Scientist: The target is an archaeal CggR N-terminal DNA binding domain-containing protein: MTENRDPVGSLSEDVELLERHISILKTVRENQPVGLIRLSEMTGIPKHRVRYSLKLLEQQGIIHATPDGATVTDRYDGFMNEISRYIDDLAGKIEELRKLL

The starting design is a 78-residue minibinder: DEEEEEEEIEEIEEGADLILGAEDLESATRIFDALIRRIKRLLRRRGGNLRRILRAAARVFSSYLRFLWRYFIRNFRQ

In silico complex, binder last:
Amino acid sequence: MTENRDPVGSLSEDVELLERHISILKTVRENQPVGLIRLSEMTGIPKHRVRYSLKLLEQQGIIHATPDGATVTDRYDGFMNEISRYIDDLAGKIEELRKLL
Amino acid sequence: DEEEEEEEIEEIEEGADLILGAEDLESATRIFDALIRRIKRLLRRRGGNLRRILRAAARVFSSYLRFLWRYFIRNFRQ
């Protein structure tokens, strides 16, 4: 509980959440069509977290739910390219701070 | 002066909250970049409270990461 008030712990939790979303998304891309149970088994992520991520990604049009399981949409490449650029910039800023220590 | 450093750190932490309230990616990124520059200045000063400065930095990074995720999730429906 103190992690949410601790900035370092809060940042760690934010990174973990992003990592889970991206891991699930990549796993869908590589194994589509794929259902909730199999995604949970392949990623090691609990089913309730996988369900949350799939719902969020479907609401945003990045994943499409079908009777045979989840698939990515044509928005996958654009999403991954865009977010990667900003994550790379953030990583660069962290490295800049590390060098000042 | 330690009091001046504390005030600067508090202003940086308040600025991190502004990132979360930004209306668009350009504004959030400008605020983020400005706050990182202020943190770099604090780190270059000798005798500062390193632990406090790094905690403020973590808050700035956390706010920006949360903004980015929200922004990309919200805006890729188009």

Where do they meet?

Colleague: The binder's second and third helices lie across a mostly helical target surface, where Leu11, Leu18, Phe79, Ile83, Leu90 and Leu97 sit among charged residues such as Asp14, Lys93 and Glu96. All structures and binding effects here come from computation rather than measurement.

Scientist: The binder's Asp33, in helix 2, pairs with target Lys93 but sits near target Asp89. Does D33N gain or lose affinity?

Colleague: Neither; predicted affinity is conserved, and the starting design stays. Asn33 only grazes Lys93. Losing an attraction and a repulsion together may cancel out.

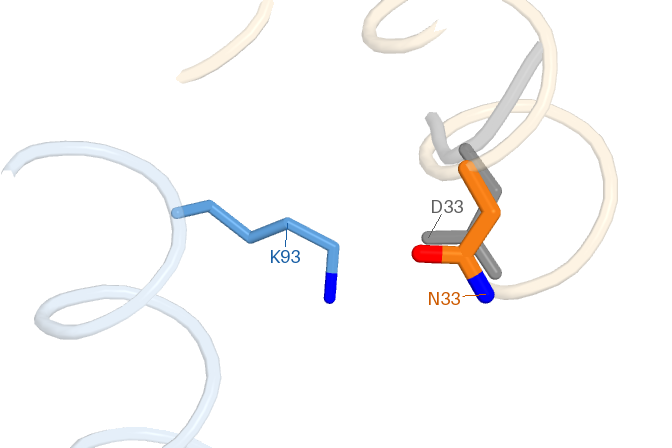
D33N beside target Lys93, with the old side chain gray, the new one orange and target residues blue. Throughout, dashed lines are the polar contacts of just the one model drawn; only those that persist from model to model count as bonds in the text.

Scientist: Binder Ile36 rests on target Lys93, while Asn75, in helix 3, has no steady partner. Is I36Y+N75K the better binder?

Colleague: Yes, predicted better, and it becomes the running best. Tyr36 hydrogen-bonds to the backbone of Lys93 and lies against that residue and target Leu97. Lys75 merely brushes target Glu82. The ring looks the likelier contributor, but this pair cannot separate them.

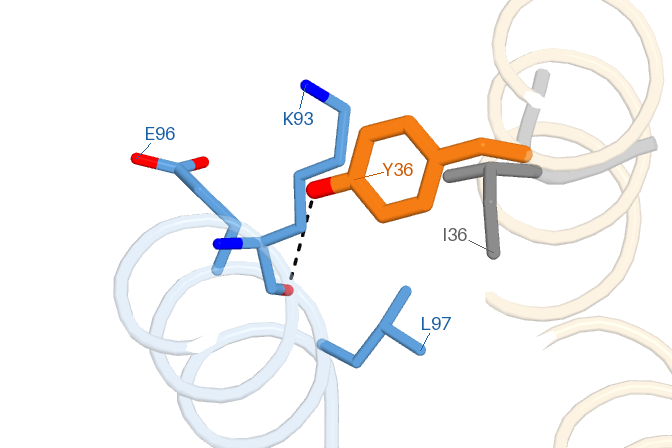
I36Y with target Lys93, Glu96 and Leu97.

Scientist: In helix 3, Arg55 touches target Pro7, and Arg66 bonds to target Ser10 and Asp14. How does R55P+R66I compare with the running best?

Colleague: It is predicted to bind far worse. Pro55 has no steady contact, and Ile66 meets target Asp14, Val15 and Leu18 without the hydrogen bond or salt bridge. Proline may also distort the helix, since nearby binder Ala58 loses its packing.

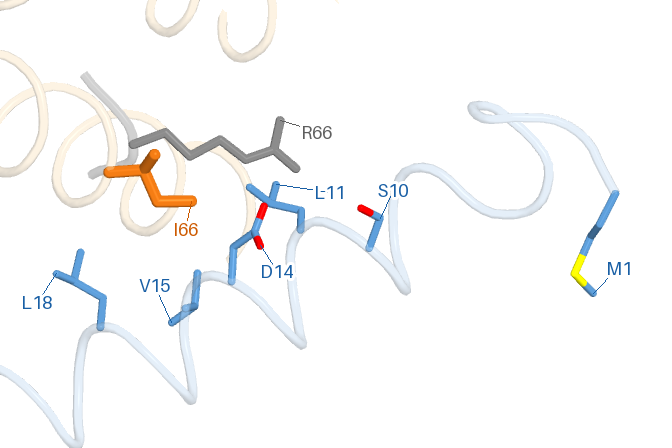
R66I with target Ser10, Asp14, Val15 and Leu18.

Scientist: Binder Tyr64 touches target Leu90, and Phe72 nestles among target Phe79, Glu82, Ile83 and Tyr86. Would you call Y64H+F72G stronger or weaker?

Colleague: Much weaker, by prediction. No reliable bound arrangement emerges, so I cannot describe new contacts. Glycine plausibly empties a hydrophobic site and loosens the helix, though His64 may share the blame.

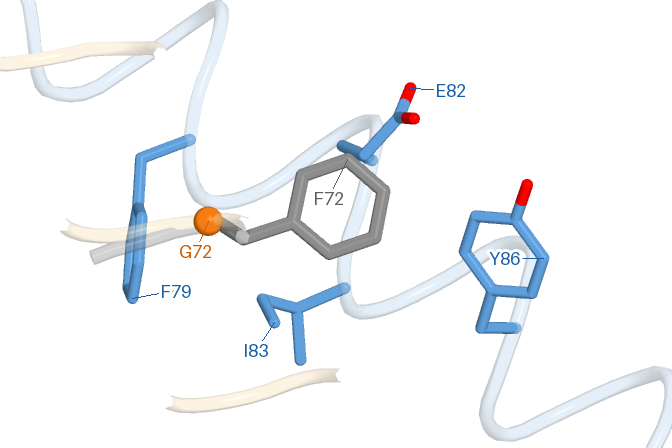
F72G with target Phe79, Glu82, Ile83 and Tyr86.

Scientist: Binder Phe61 contacts target Leu11, Leu90, Lys93, Ile94 and Leu97. Trp69 spans target Leu18, His21, Leu56, Phe79 and Ile83. How is binding affected by F61I+W69L?

Colleague: Very negatively, in the model. Ile61 keeps only Leu11 and Ile94, and Leu69 only Leu18. The smaller side chains apparently cannot bridge the target's helices as the rings do, though their separate costs are unknown.

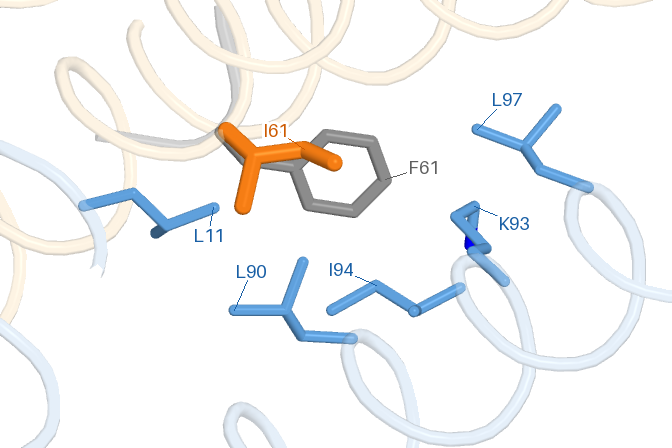
F61I with target Leu11, Leu90, Lys93, Ile94 and Leu97.

Scientist: Binder Phe76 lies on target Gly78, Phe79 and Glu82. Does F76L gain or lose affinity?

Colleague: Computed affinity holds level, so Phe76 stays. Leu76 keeps Phe79 and shifts toward target Gln60, Ile62 and Arg75, hydrogen-bonding to the last through the backbone. The new contacts seem to offset those lost.

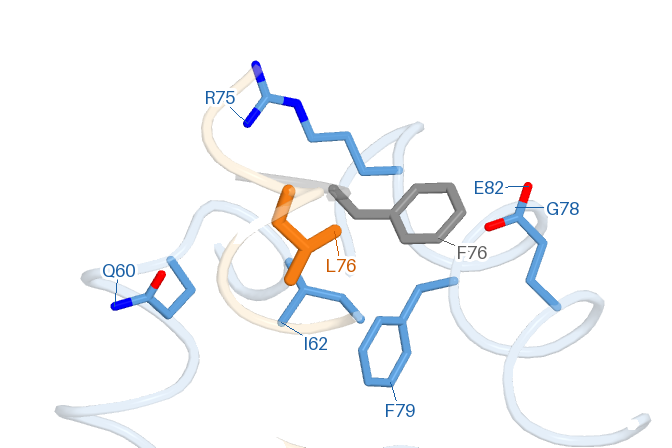
F76L with target Gln60, Ile62, Arg75, Gly78, Phe79 and Glu82.

Scientist: Binder Leu54 just reaches target Leu101, and Ile73 sits against target Gln60 and Phe79. Is L54Q+I73H an improvement?

Colleague: No, it is predicted far worse. Gln54 touches Leu101, and His73 hydrogen-bonds to Gln60 but leaves Phe79. Binder Leu65 also slips off target Asp14 and Val15. Polar groups in these greasy surroundings may cost more than the bond returns.

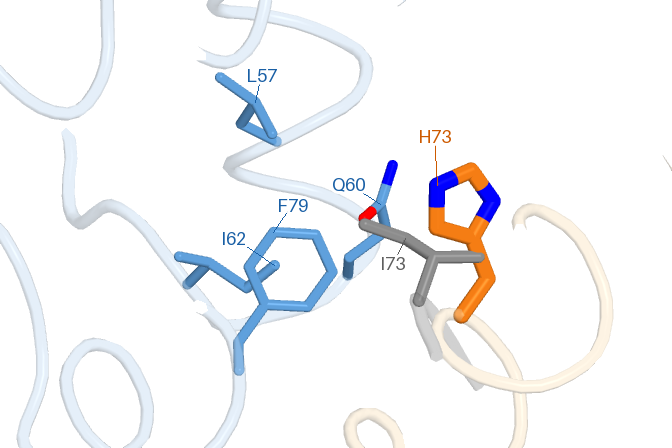
I73H with target Leu57, Gln60, Ile62 and Phe79.

Scientist: In helix 2, Lys40 stretches along target Leu97 and Leu100. How does K40L compare?

Colleague: Its modelled binding is worse. Leu40 touches target Glu96 and Leu97 but misses Leu100, and binder Ile39 loses Leu97. Lysine's reach, and its positive charge near Glu96, probably suit this spot better.

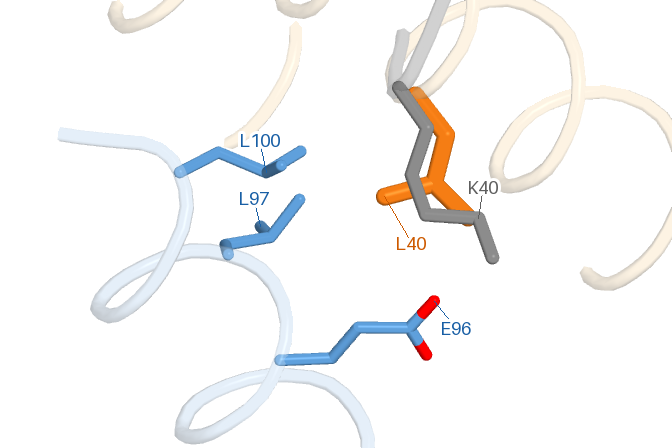
K40L with target Glu96, Leu97 and Leu100.

Scientist: Binder Arg55 touches target Pro7, and Ala58 fits against Pro7 and Val8. Would R55W+A58Y be stronger or weaker?

Colleague: Far weaker, the prediction says. Trp55 stays on Pro7, but Tyr58 meets target Leu11 instead. Binder Ser62 and Arg66 lose hydrogen bonds to target Asp14 and Ser10, respectively, suggesting that the added bulk disturbs a close fit.

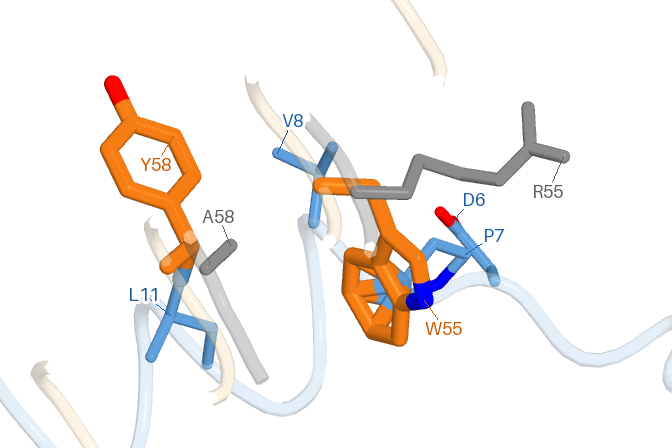
R55W+A58Y with target Asp6, Pro7, Val8 and Leu11.

Scientist: Binder Leu65, midway along helix 3, leans on target Asp14 and Val15. What does L65E do to binding?

Colleague: It harms predicted binding severely. Glu65 contacts target Val15, Leu17 and Leu18, with a hydrogen bond to the Leu18 backbone, while binder Arg55 and Ala58 leave target Pro7. An acid is probably unwelcome among hydrophobic residues and so near Asp14.

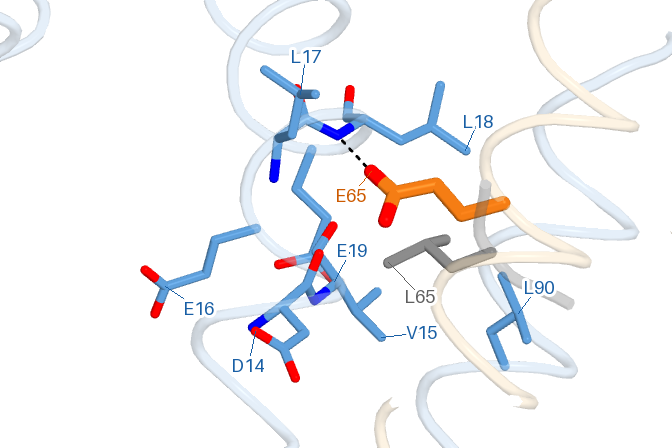
L65E with target Asp14, Val15, Leu17 and Leu18.

Scientist: In helix 2, Phe32 covers target Leu90 and Lys93. Does F32L gain or lose affinity?

Colleague: It loses predicted affinity. Leu32 keeps both partners, so its own contacts don't explain the drop. Binder Phe61 loses Lys93 and Leu65 shifts, hinting that the ring supports neighboring packing.

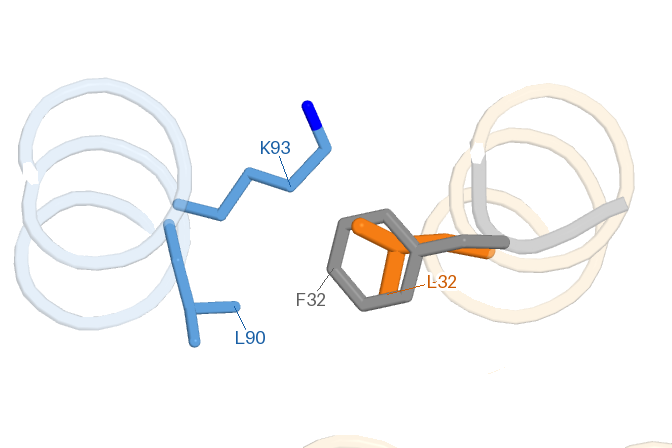
F32L with target Leu90 and Lys93.

Scientist: Back to binder Phe72, among target Phe79, Glu82, Ile83 and Tyr86. Is F72L the better binder?

Colleague: No, it is predicted comparable, and Phe72 stays. Leu72 reaches the same residues, so a sizable hydrophobic side chain seems sufficient, aromatic or not.

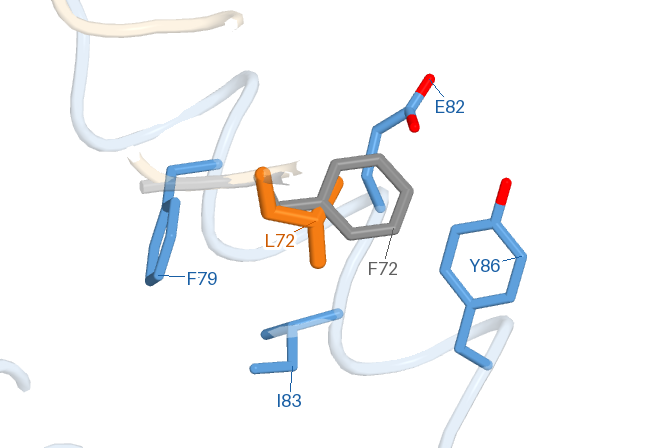
F72L with target Phe79, Glu82, Ile83 and Tyr86.

Scientist: Binder Lys40 still lies along target Leu97 and Leu100. How does K40R compare?

Colleague: It is expected to bind comparably and isn't carried forward. Arg40 keeps both contacts. Unlike leucine, it preserves length and positive charge, either of which may matter.

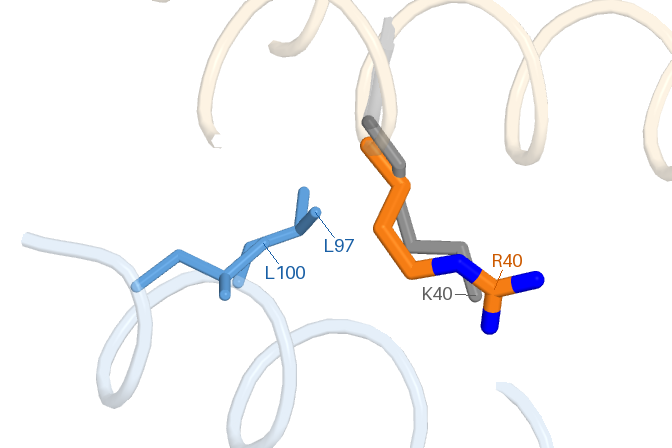
K40R with target Leu97 and Leu100.

Scientist: Binder Ser62 touches target Leu11 and hydrogen-bonds to Asp14. The terminal Gln78 skims target Gln60, Gly61 and Arg75. Is S62E+Q78R stronger or weaker?

Colleague: Much weaker, as computed. Glu62 gives up the hydrogen bond and puts its negative charge beside Asp14, while Arg78 puts a positive charge against Arg75. Either repulsion could be responsible.

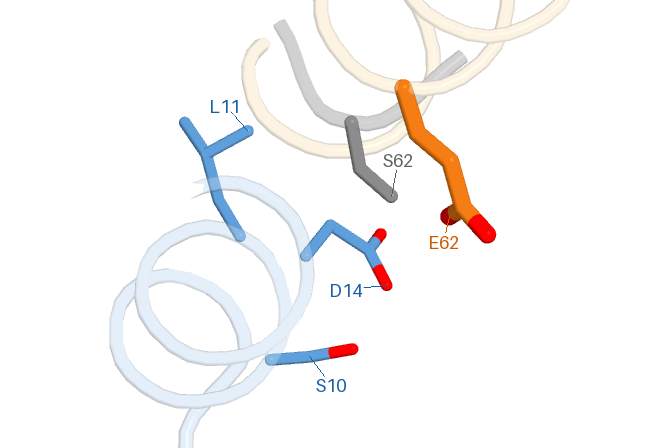
S62E with target Ser10, Leu11 and Asp14.

Scientist: Arg77, in the binder's tail, rests on target Gln60. How is binding affected by R77L?

Colleague: Negatively, in the prediction. Leu77 still touches Gln60, and the contacts offer no clear explanation. This polar edge may simply prefer a polar side chain.

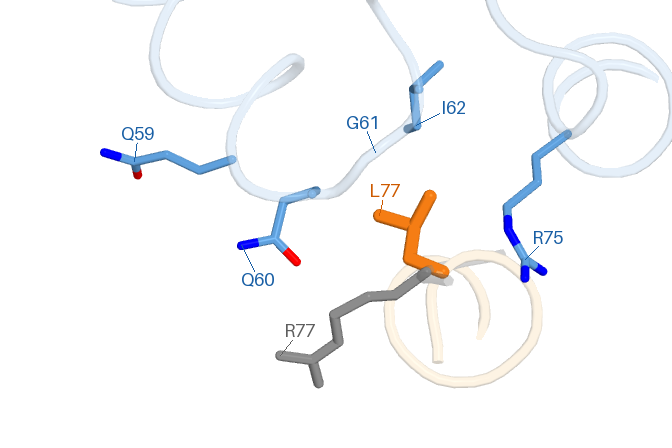
R77L with target Gln59, Gln60, Gly61, Ile62 and Arg75.

Scientist: Binder Ile73, late in helix 3, contacts target Gln60 and Phe79. Does I73L gain or lose affinity?

Colleague: It gains predicted affinity and becomes the running best. Leu73 keeps both partners, and binder Gln78 adds a backbone-to-backbone hydrogen bond with Gln60. Leucine favors helices more than isoleucine does, which may help seat the tail.

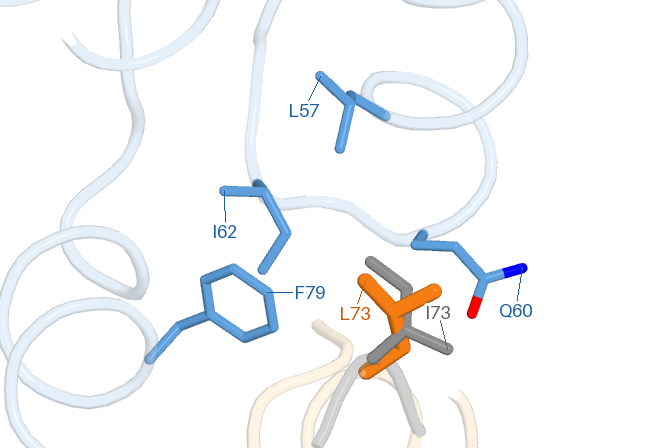
I73L with target Leu57, Gln60, Ile62 and Phe79.

Scientist: Binder Tyr36 now lies against target Lys93 and Leu97, hydrogen-bonding to the Lys93 backbone and to Glu96. Is Y36M an improvement?

Colleague: No, predicted worse. Met36 retains only Leu97. It is hydrophobic but has no hydroxyl, which suggests that tyrosine's hydrogen bonds count alongside its ring.

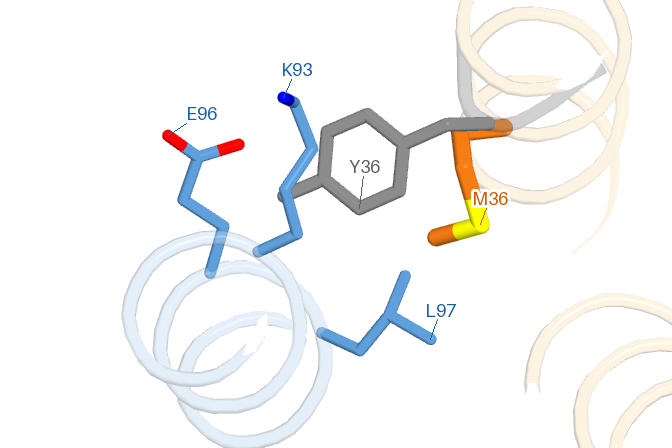
Y36M with target Lys93, Glu96 and Leu97.

Scientist: Binder Leu54, early in helix 3, touches target Leu101. How does L54M compare?

Colleague: Modelled binding is comparable, so Leu54 remains. Met54 holds the same contact, although binder Arg55 loses its salt bridge to target Asp6. This edge seems to accept either hydrophobic side chain.

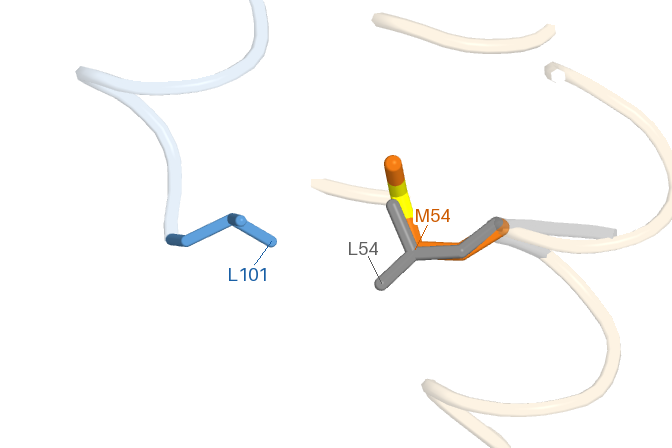
L54M with target Leu101.

Scientist: Consider binder Tyr36 again, against target Lys93, Glu96 and Leu97. Would Y36K be stronger or weaker?

Colleague: It is predicted to be far weaker, and the complex has no dependable modelled arrangement. Lysine removes the ring and hydroxyl, and may add repulsion from Lys93, which could explain why it fares worse than methionine.

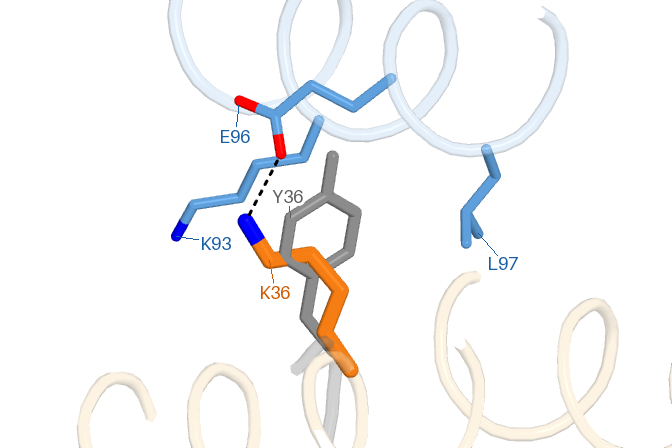
Y36K with target Lys93, Glu96 and Leu97.

Scientist: Which design is best overall?

Colleague: The one carrying I36Y+N75K+I73L, predicted to bind far better than the start, with a confidently modelled interface: DEEEEEEEIEEIEEGADLILGAEDLESATRIFDALYRRIKRLLRRRGGNLRRILRAAARVFSSYLRFLWRYFLRKFRQ

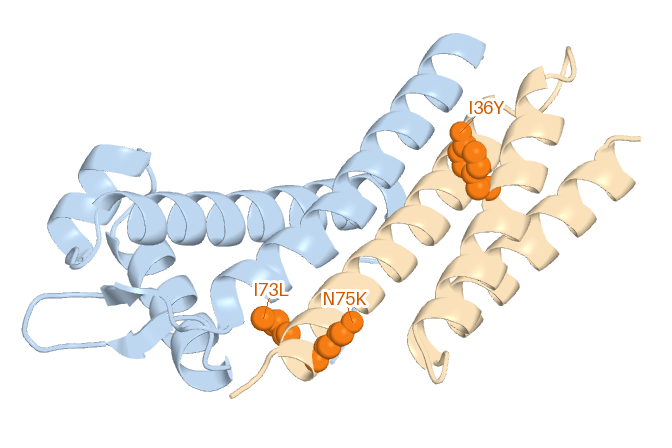
The final complex, with the target pale blue, the binder pale orange and side chains that differ from the start as orange spheres.

Scientist: So what does this target want from a binder?

Colleague: The predictions favor a hydrophobic stripe along the binder's third helix. Keep Phe61 and Trp69 bridging the target's helices, though they were only changed together, and Leu65 against target Val15. Leucine is favored at binder position 73, while 72 and 76 accept phenylalanine or leucine, and 54 leucine or methionine.

In helix 2, they favor Phe32 over target Leu90, Tyr36 for packing and hydrogen bonding around target Lys93, and lysine or arginine at 40. Arginine is preferred to leucine at 77. Paired substitutions suggest, less firmly, keeping binder Ala58 small and retaining Ser62 and Arg66 to bond with target Asp14.

The designs with the poorest predicted binding warn against acids near target Asp14, positive charge at binder position 36 or against target Arg75, and polar residues on hydrophobic patches. They also caution against proline or glycine within helix 3, and bulky rings crowded around target Pro7.